# Side-chain substitutions at the interface of a nanobody and an archaeal DNA-binding protein

Target, an archaeal DNA-binding protein: MDYKDLATKWFNKANNDLIAGKYILTMPDPPADIICFHSQQSVEKYLKGFLAFHKLEIPRTHELEELISRCEEIDSEFSELHEISSELSSYAVDVRYPMEGNYDVTIEEARRAIDIAGKIKIFVLNKLKLS

Starting nanobody (VHH), the binder: QVQLQESGGGLVQPGGSLRLSCAASGRTGSNNAMSWFRQAPGKEREFVAVAIWFIGSIFYADSVQGRFTVSRDDAKNTVYLQMNSLKPEDTAVYYCAIVEFDVDDDMIRYWGQGTQVTVSA

The site was a mostly helical target surface around A20, Y23 and I24, bordered by loop residues M27, P28 and P31. The binder met it with all three CDRs and framework residue F47. Numbering is sequential along each chain, not by antibody convention.

All structures and effects were computed, not measured. Each step changed the binder and was compared with the baseline, the best design up to that point.

## Step 1: N31S and F59I

Binder N31 (CDR1) hydrogen-bonded to target N16 and, through backbone, Y23, while F59 (CDR2) lay against target I24, M27, P31 and I34. The pair was computed to be strongly unfavorable and was dropped. The variant could not be placed reliably; isoleucine may have covered that nonpolar patch less well than a ring.

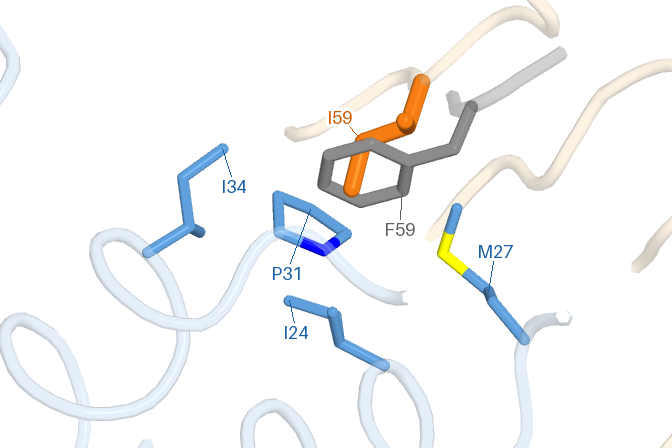
F59I near target I24, M27, P31 and I34, with the old side chain gray, the new one orange and target residues blue. Each close-up shows one of several predicted models, with close polar atoms joined by dashes; the discussion ignores those that don't recur across predictions.

## Step 2: A33W and I52D

Binder A33 (CDR1) touched target Y23, and I52 (CDR2) sat against target A20, Y23 and I24. The predicted effect was strongly negative, and the baseline stayed. No dependable pose emerged, possibly because tryptophan crowded Y23 or aspartate brought charge onto a nonpolar surface.

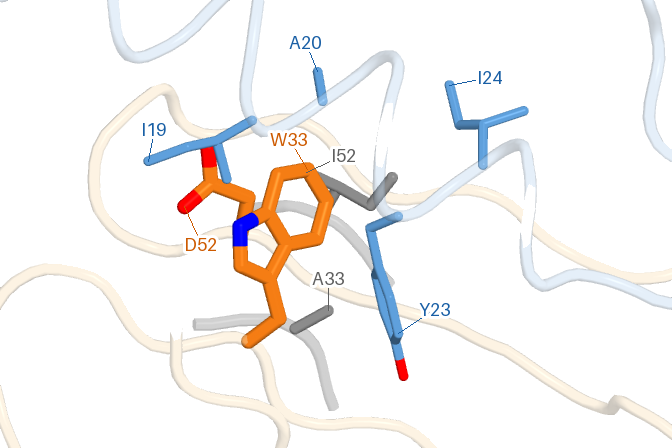
I52D and A33W with target I19, A20, Y23 and I24.

## Step 3: F54M and I55D

In CDR2, F54 covered target N16, I19, A20 and Y23, and I55 touched target A20. This pair was rejected as highly unfavorable in the calculation. Its placement was uncertain. Burying aspartate against alanine could be costly, although the methionine's share was unknown.

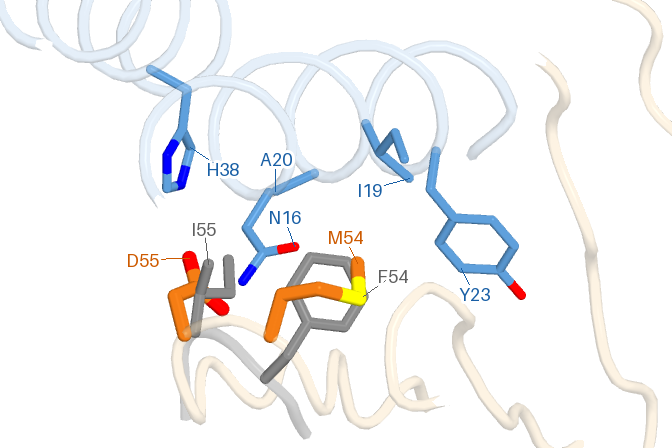
F54M and I55D with target N16, I19, A20, Y23 and H38.

## Step 4: I52L and E100Q

Binder I52 contacted target A20, Y23 and I24, whereas E100 (CDR3) only grazed Y23. A large negative effect was predicted, leaving the baseline unchanged. L52 no longer reached A20, Q100 made no lasting contact, and binder F59 lost target P31. Leucine's different branching may have shifted CDR2.

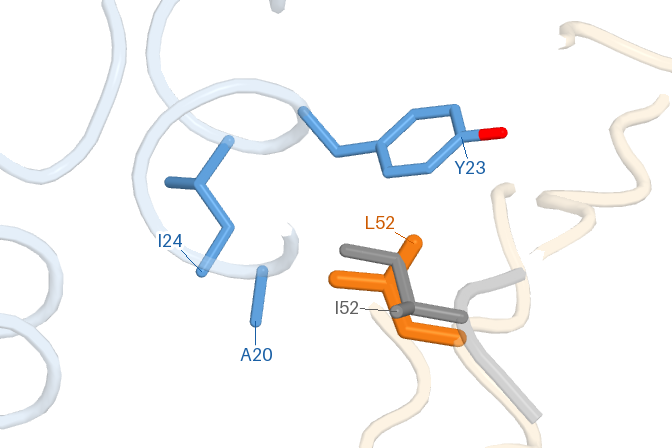
I52L with target A20, Y23 and I24.

## Step 5: N32K and F59A

Binder N32 (CDR1) brushed target Y23, and F59 covered the patch around target I24 and M27. The substitutions were computed to be very unfavorable and were discarded. No trustworthy complex resulted; alanine presumably left much of the patch bare.

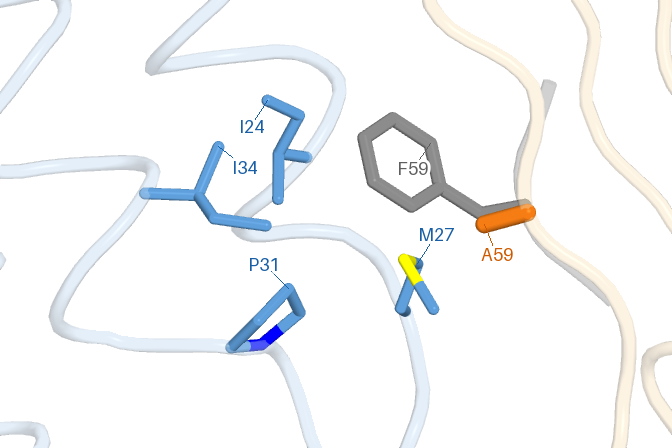
F59A, with the variant laid onto the earlier design's pose, near target I24, M27, P31 and I34.

## Step 6: I55L and F101V

Binder I55 touched target A20, and F101 (CDR3) rested on target I19, K22 and Y23. The predicted effect was negative, so neither was kept. L55 added target H38, while V101 gained a backbone hydrogen bond to Y23 but lost K22. Binder M107 reached Y23, and I52 left A20. Losing the ring along K22 may have outweighed the gains.

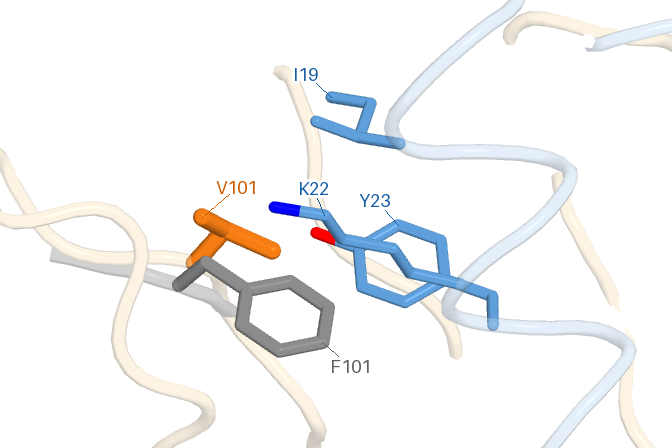
F101V with target I19, K22 and Y23.

## Step 7: N32G and I55V

Binder N32 lay at the edge of target Y23, and I55 against target A20. The combination was computed to be unfavorable and was set aside. V55 touched A20 and H38, G32 had no persistent contact, and binder N31 lost its backbone hydrogen bond to Y23. Glycine may have loosened CDR1.

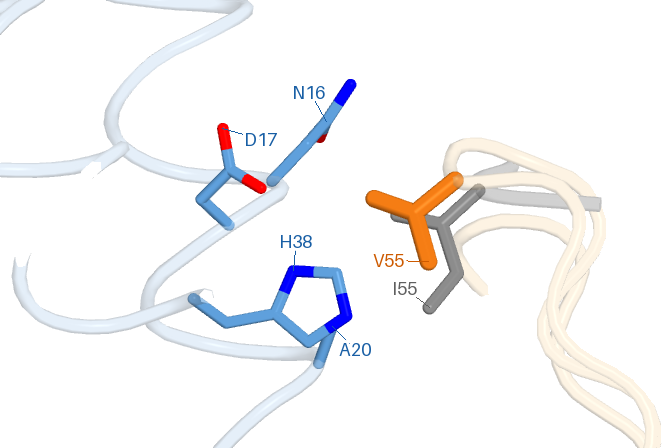
I55V with target N16, D17, A20 and H38.

## Step 8: F59L and D105L

Binder F59 sat on the target's nonpolar patch, and D105 (CDR3) formed a salt bridge with target K22. The baseline was retained after a sharply negative prediction. The pose was unresolved, but leucine could supply neither a flat ring nor a charge, so either loss may have mattered.

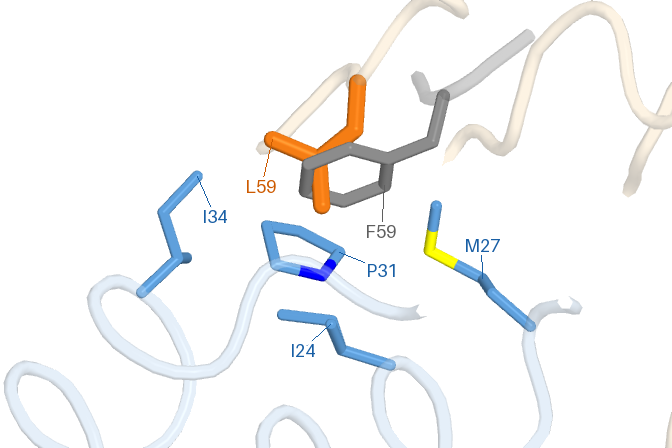
F59L with target I24, M27, P31 and I34.

## Step 9: A33Q and F59W

Binder A33 touched target Y23, while F59 spanned target I24, M27, P31 and I34. The computed result was strongly unfavorable, and the pair was dropped. Q33 stayed against Y23 and hydrogen-bonded to its backbone and to target T26, but W59 kept only I24 and M27. The patch seemed to need phenylalanine's particular shape, not simply a ring.

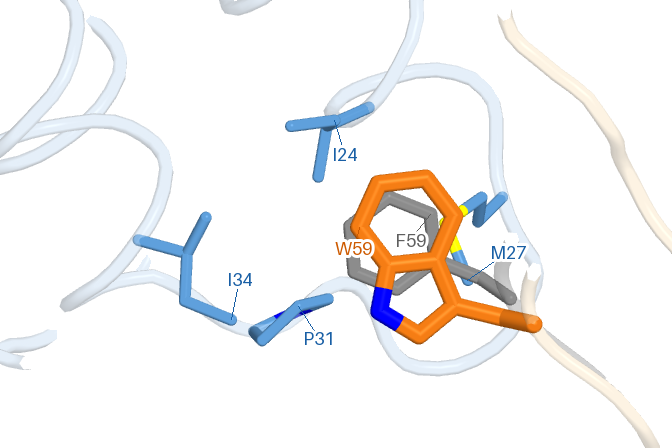
F59W with target I24, M27, P31 and I34.

## Step 10: I55T and V99T

Binder I55 contacted target A20; V99 (CDR3) leaned on target Y23 and shared a backbone hydrogen bond with it. The predicted effect was large and negative, and neither threonine was adopted. No reliable arrangement was found, perhaps because hydroxyl groups suited these nonpolar contacts poorly.

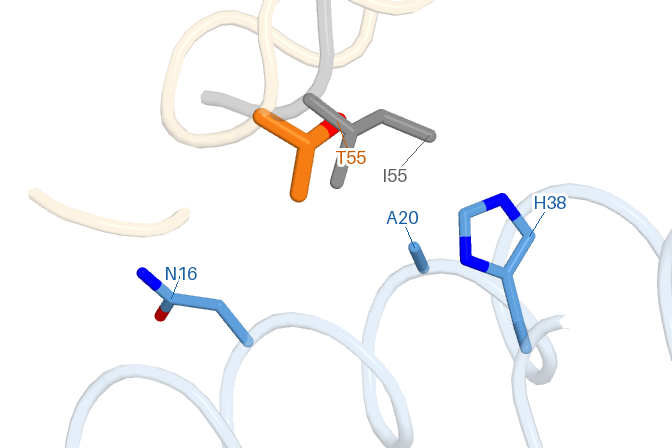
I55T with target N16, A20 and H38.

## Step 11: N31F and E100D

Binder N31 hydrogen-bonded to target N16 and Y23, and E100 skimmed Y23. The pair proved unfavorable in the computation and was not kept. Neither new residue held a stable contact, so losing N31's hydrogen bonds without compensation was a plausible cause.

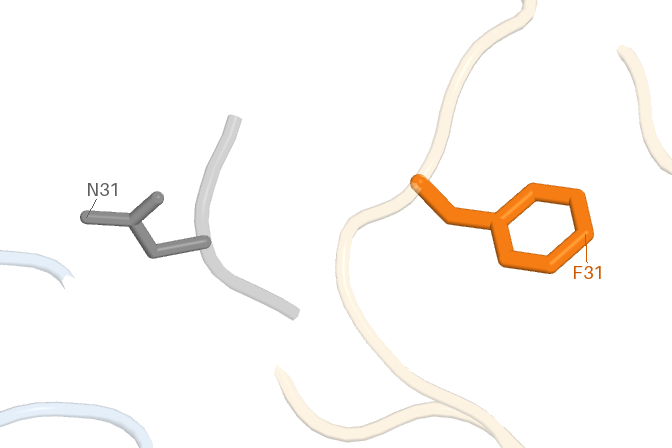
N31F, with the old binder laid onto the new pose and no target residue close enough to draw.

## Step 12: F54L and V99I

Binder F54 lay across target N16, I19, A20 and Y23, and V99 against Y23. The predicted effect was about neutral, and the baseline stood. L54 kept only N16 and I19, while I99 preserved the Y23 interactions and added target T26. The loss and gain may have offset each other.

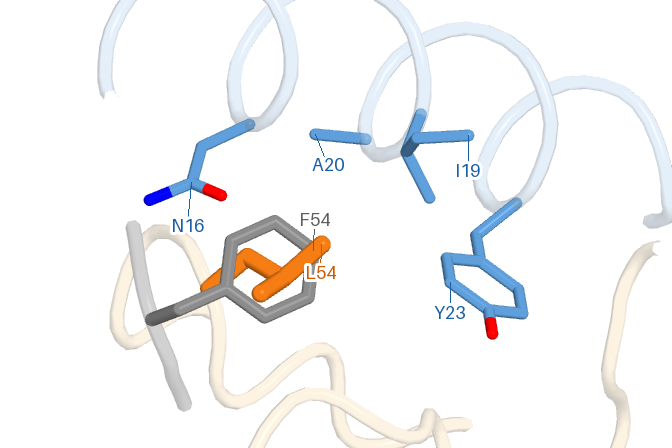
F54L with target N16, I19, A20 and Y23.

## Step 13: I52Y and F54I

Binder I52 and F54 both contacted target A20 and Y23, with I52 extending to I24 and F54 to N16 and I19. Their replacement was computed to be highly unfavorable and was rejected. The binding mode was uncertain; tyrosine may have been too bulky for the space isoleucine had filled.

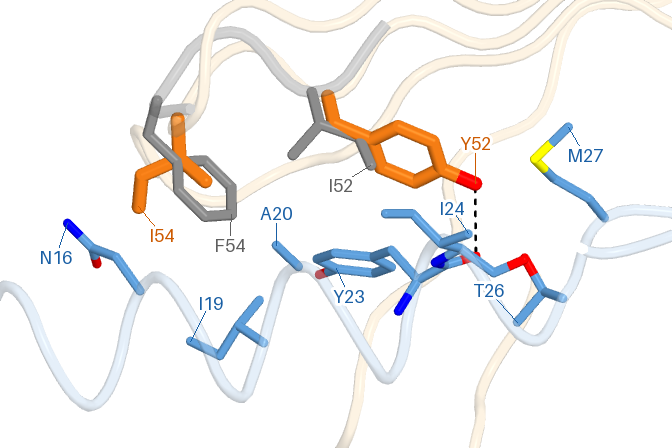
I52Y and F54I with target N16, I19, A20, Y23, I24, T26 and M27.

## Step 14: I55L and F59L

Binder I55 touched target A20, and F59 covered target I24, M27, P31 and I34. A strongly negative effect was predicted, and the baseline remained. The variant lacked a credible pose. Because I55L had still allowed one in step 6, suspicion fell mainly on the loss of F59.

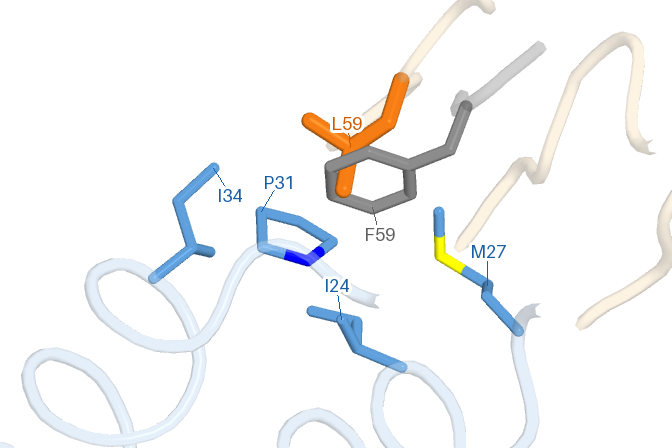
F59L with target I24, M27, P31 and I34.

## Step 15: A33I and F101Y

Binder A33 touched target Y23, and F101 lay on target I19, K22 and Y23. The pair was computed to be favorable and became the baseline.

I33 remained against Y23, while Y101 kept I19 and K22 and hydrogen-bonded to the Y23 backbone. Binder V50 moved from target M27 to Y23, and D105 gained a salt bridge with target K121. Binder N31 lost its bond to Y23, and I52 lost A20. A fuller nonpolar side chain at 33 and a ring bearing a hydroxyl at 101 may both have helped, but neither was tested alone.

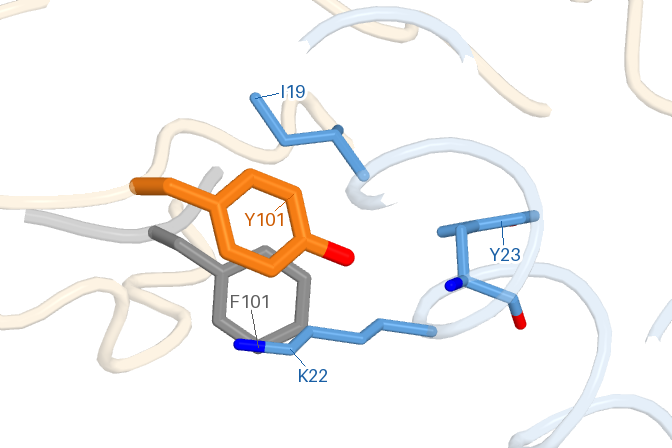
F101Y with target I19, K22 and Y23.

## Step 16: I55V and S57L

In the new baseline, binder I55 touched target A20 and H38, while S57 (CDR2) had no consistent contact. The predicted effect was positive, and both were carried forward. V55 reached target N16 and D17 as well as A20 and H38, and L57 settled against H38. Together they probably extended the buried surface. Since I55V had been part of an unfavorable pair in step 7, any benefit from it may have depended on its surroundings.

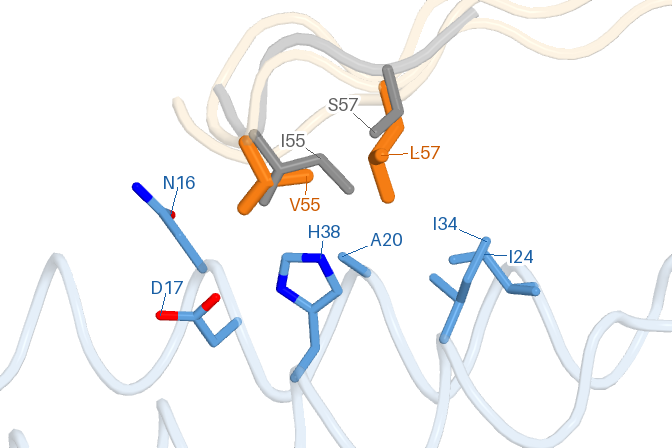
I55V and S57L with target N16, D17, A20, I24, I34 and H38.

## Step 17: I33A and I52F

Binder I33 contacted target Y23, and I52, now touching target A20 again, also met Y23 and I24. This pair was computed to be strongly unfavorable and was discarded. Both new residues kept those partners, but binder V55 lost target H38, Y101 lost its hydrogen bond, and D105 lost target K22. Binder R109 gained a hydrogen bond to target T26. The changed bulk around Y23 may have displaced the neighboring loops.

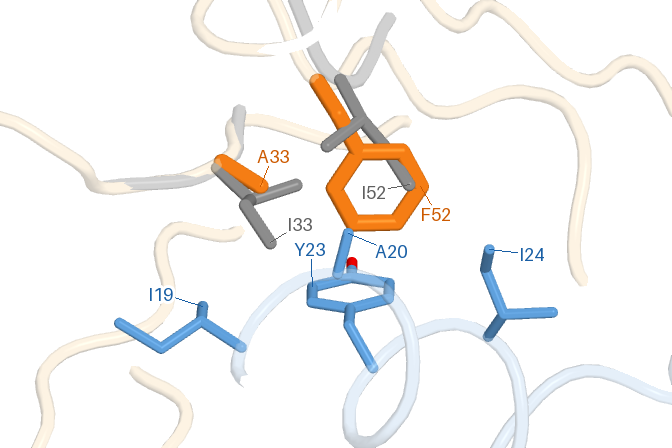
I52F and I33A with target I19, A20, Y23 and I24.

## The best design

The design from step 16, carrying A33I, I55V, S57L and F101Y, was the best overall. Its interface was modelled with confidence and was predicted to be far more favorable than the starting one.

Final sequence: QVQLQESGGGLVQPGGSLRLSCAASGRTGSNNIMSWFRQAPGKEREFVAVAIWFVGLIFYADSVQGRFTVSRDDAKNTVYLQMNSLKPEDTAVYYCAIVEYDVDDDMIRYWGQGTQVTVSA

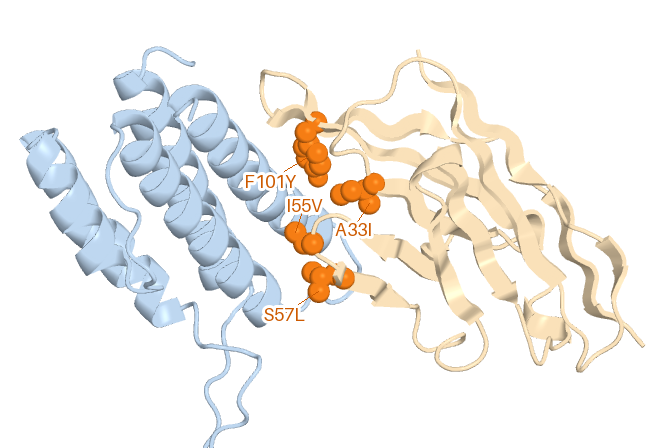
The final complex, with the target pale blue, the binder pale orange and side chains that differ from the start as orange spheres.

## What the predictions favor for this target

The predictions favored a largely nonpolar binder surface centered on target Y23, which was surrounded by binder I33, V50, I52 and V99. Binder F59 covered target I24, M27, P31 and I34, with F47 alongside on M27 and P28. Every pair that replaced F59 or I52 was strongly unfavorable, even with similar side chains, which argued for keeping both.

Toward target N16, A20 and H38, the preferred combination was valine at binder 55 and leucine at 57; leucine at 54 was tolerated alongside V99I. Polar groups were favored where they had partners: binder Y101 bonded to the Y23 backbone while its ring lay on I19 and K22, and D105 paired with target K22 and K121.

The results argued against charged or polar residues at binder 52, 55 and 99, aromatic rings at 52, and a small side chain at 101. Because all substitutions came in pairs, these single-position preferences remained inferences.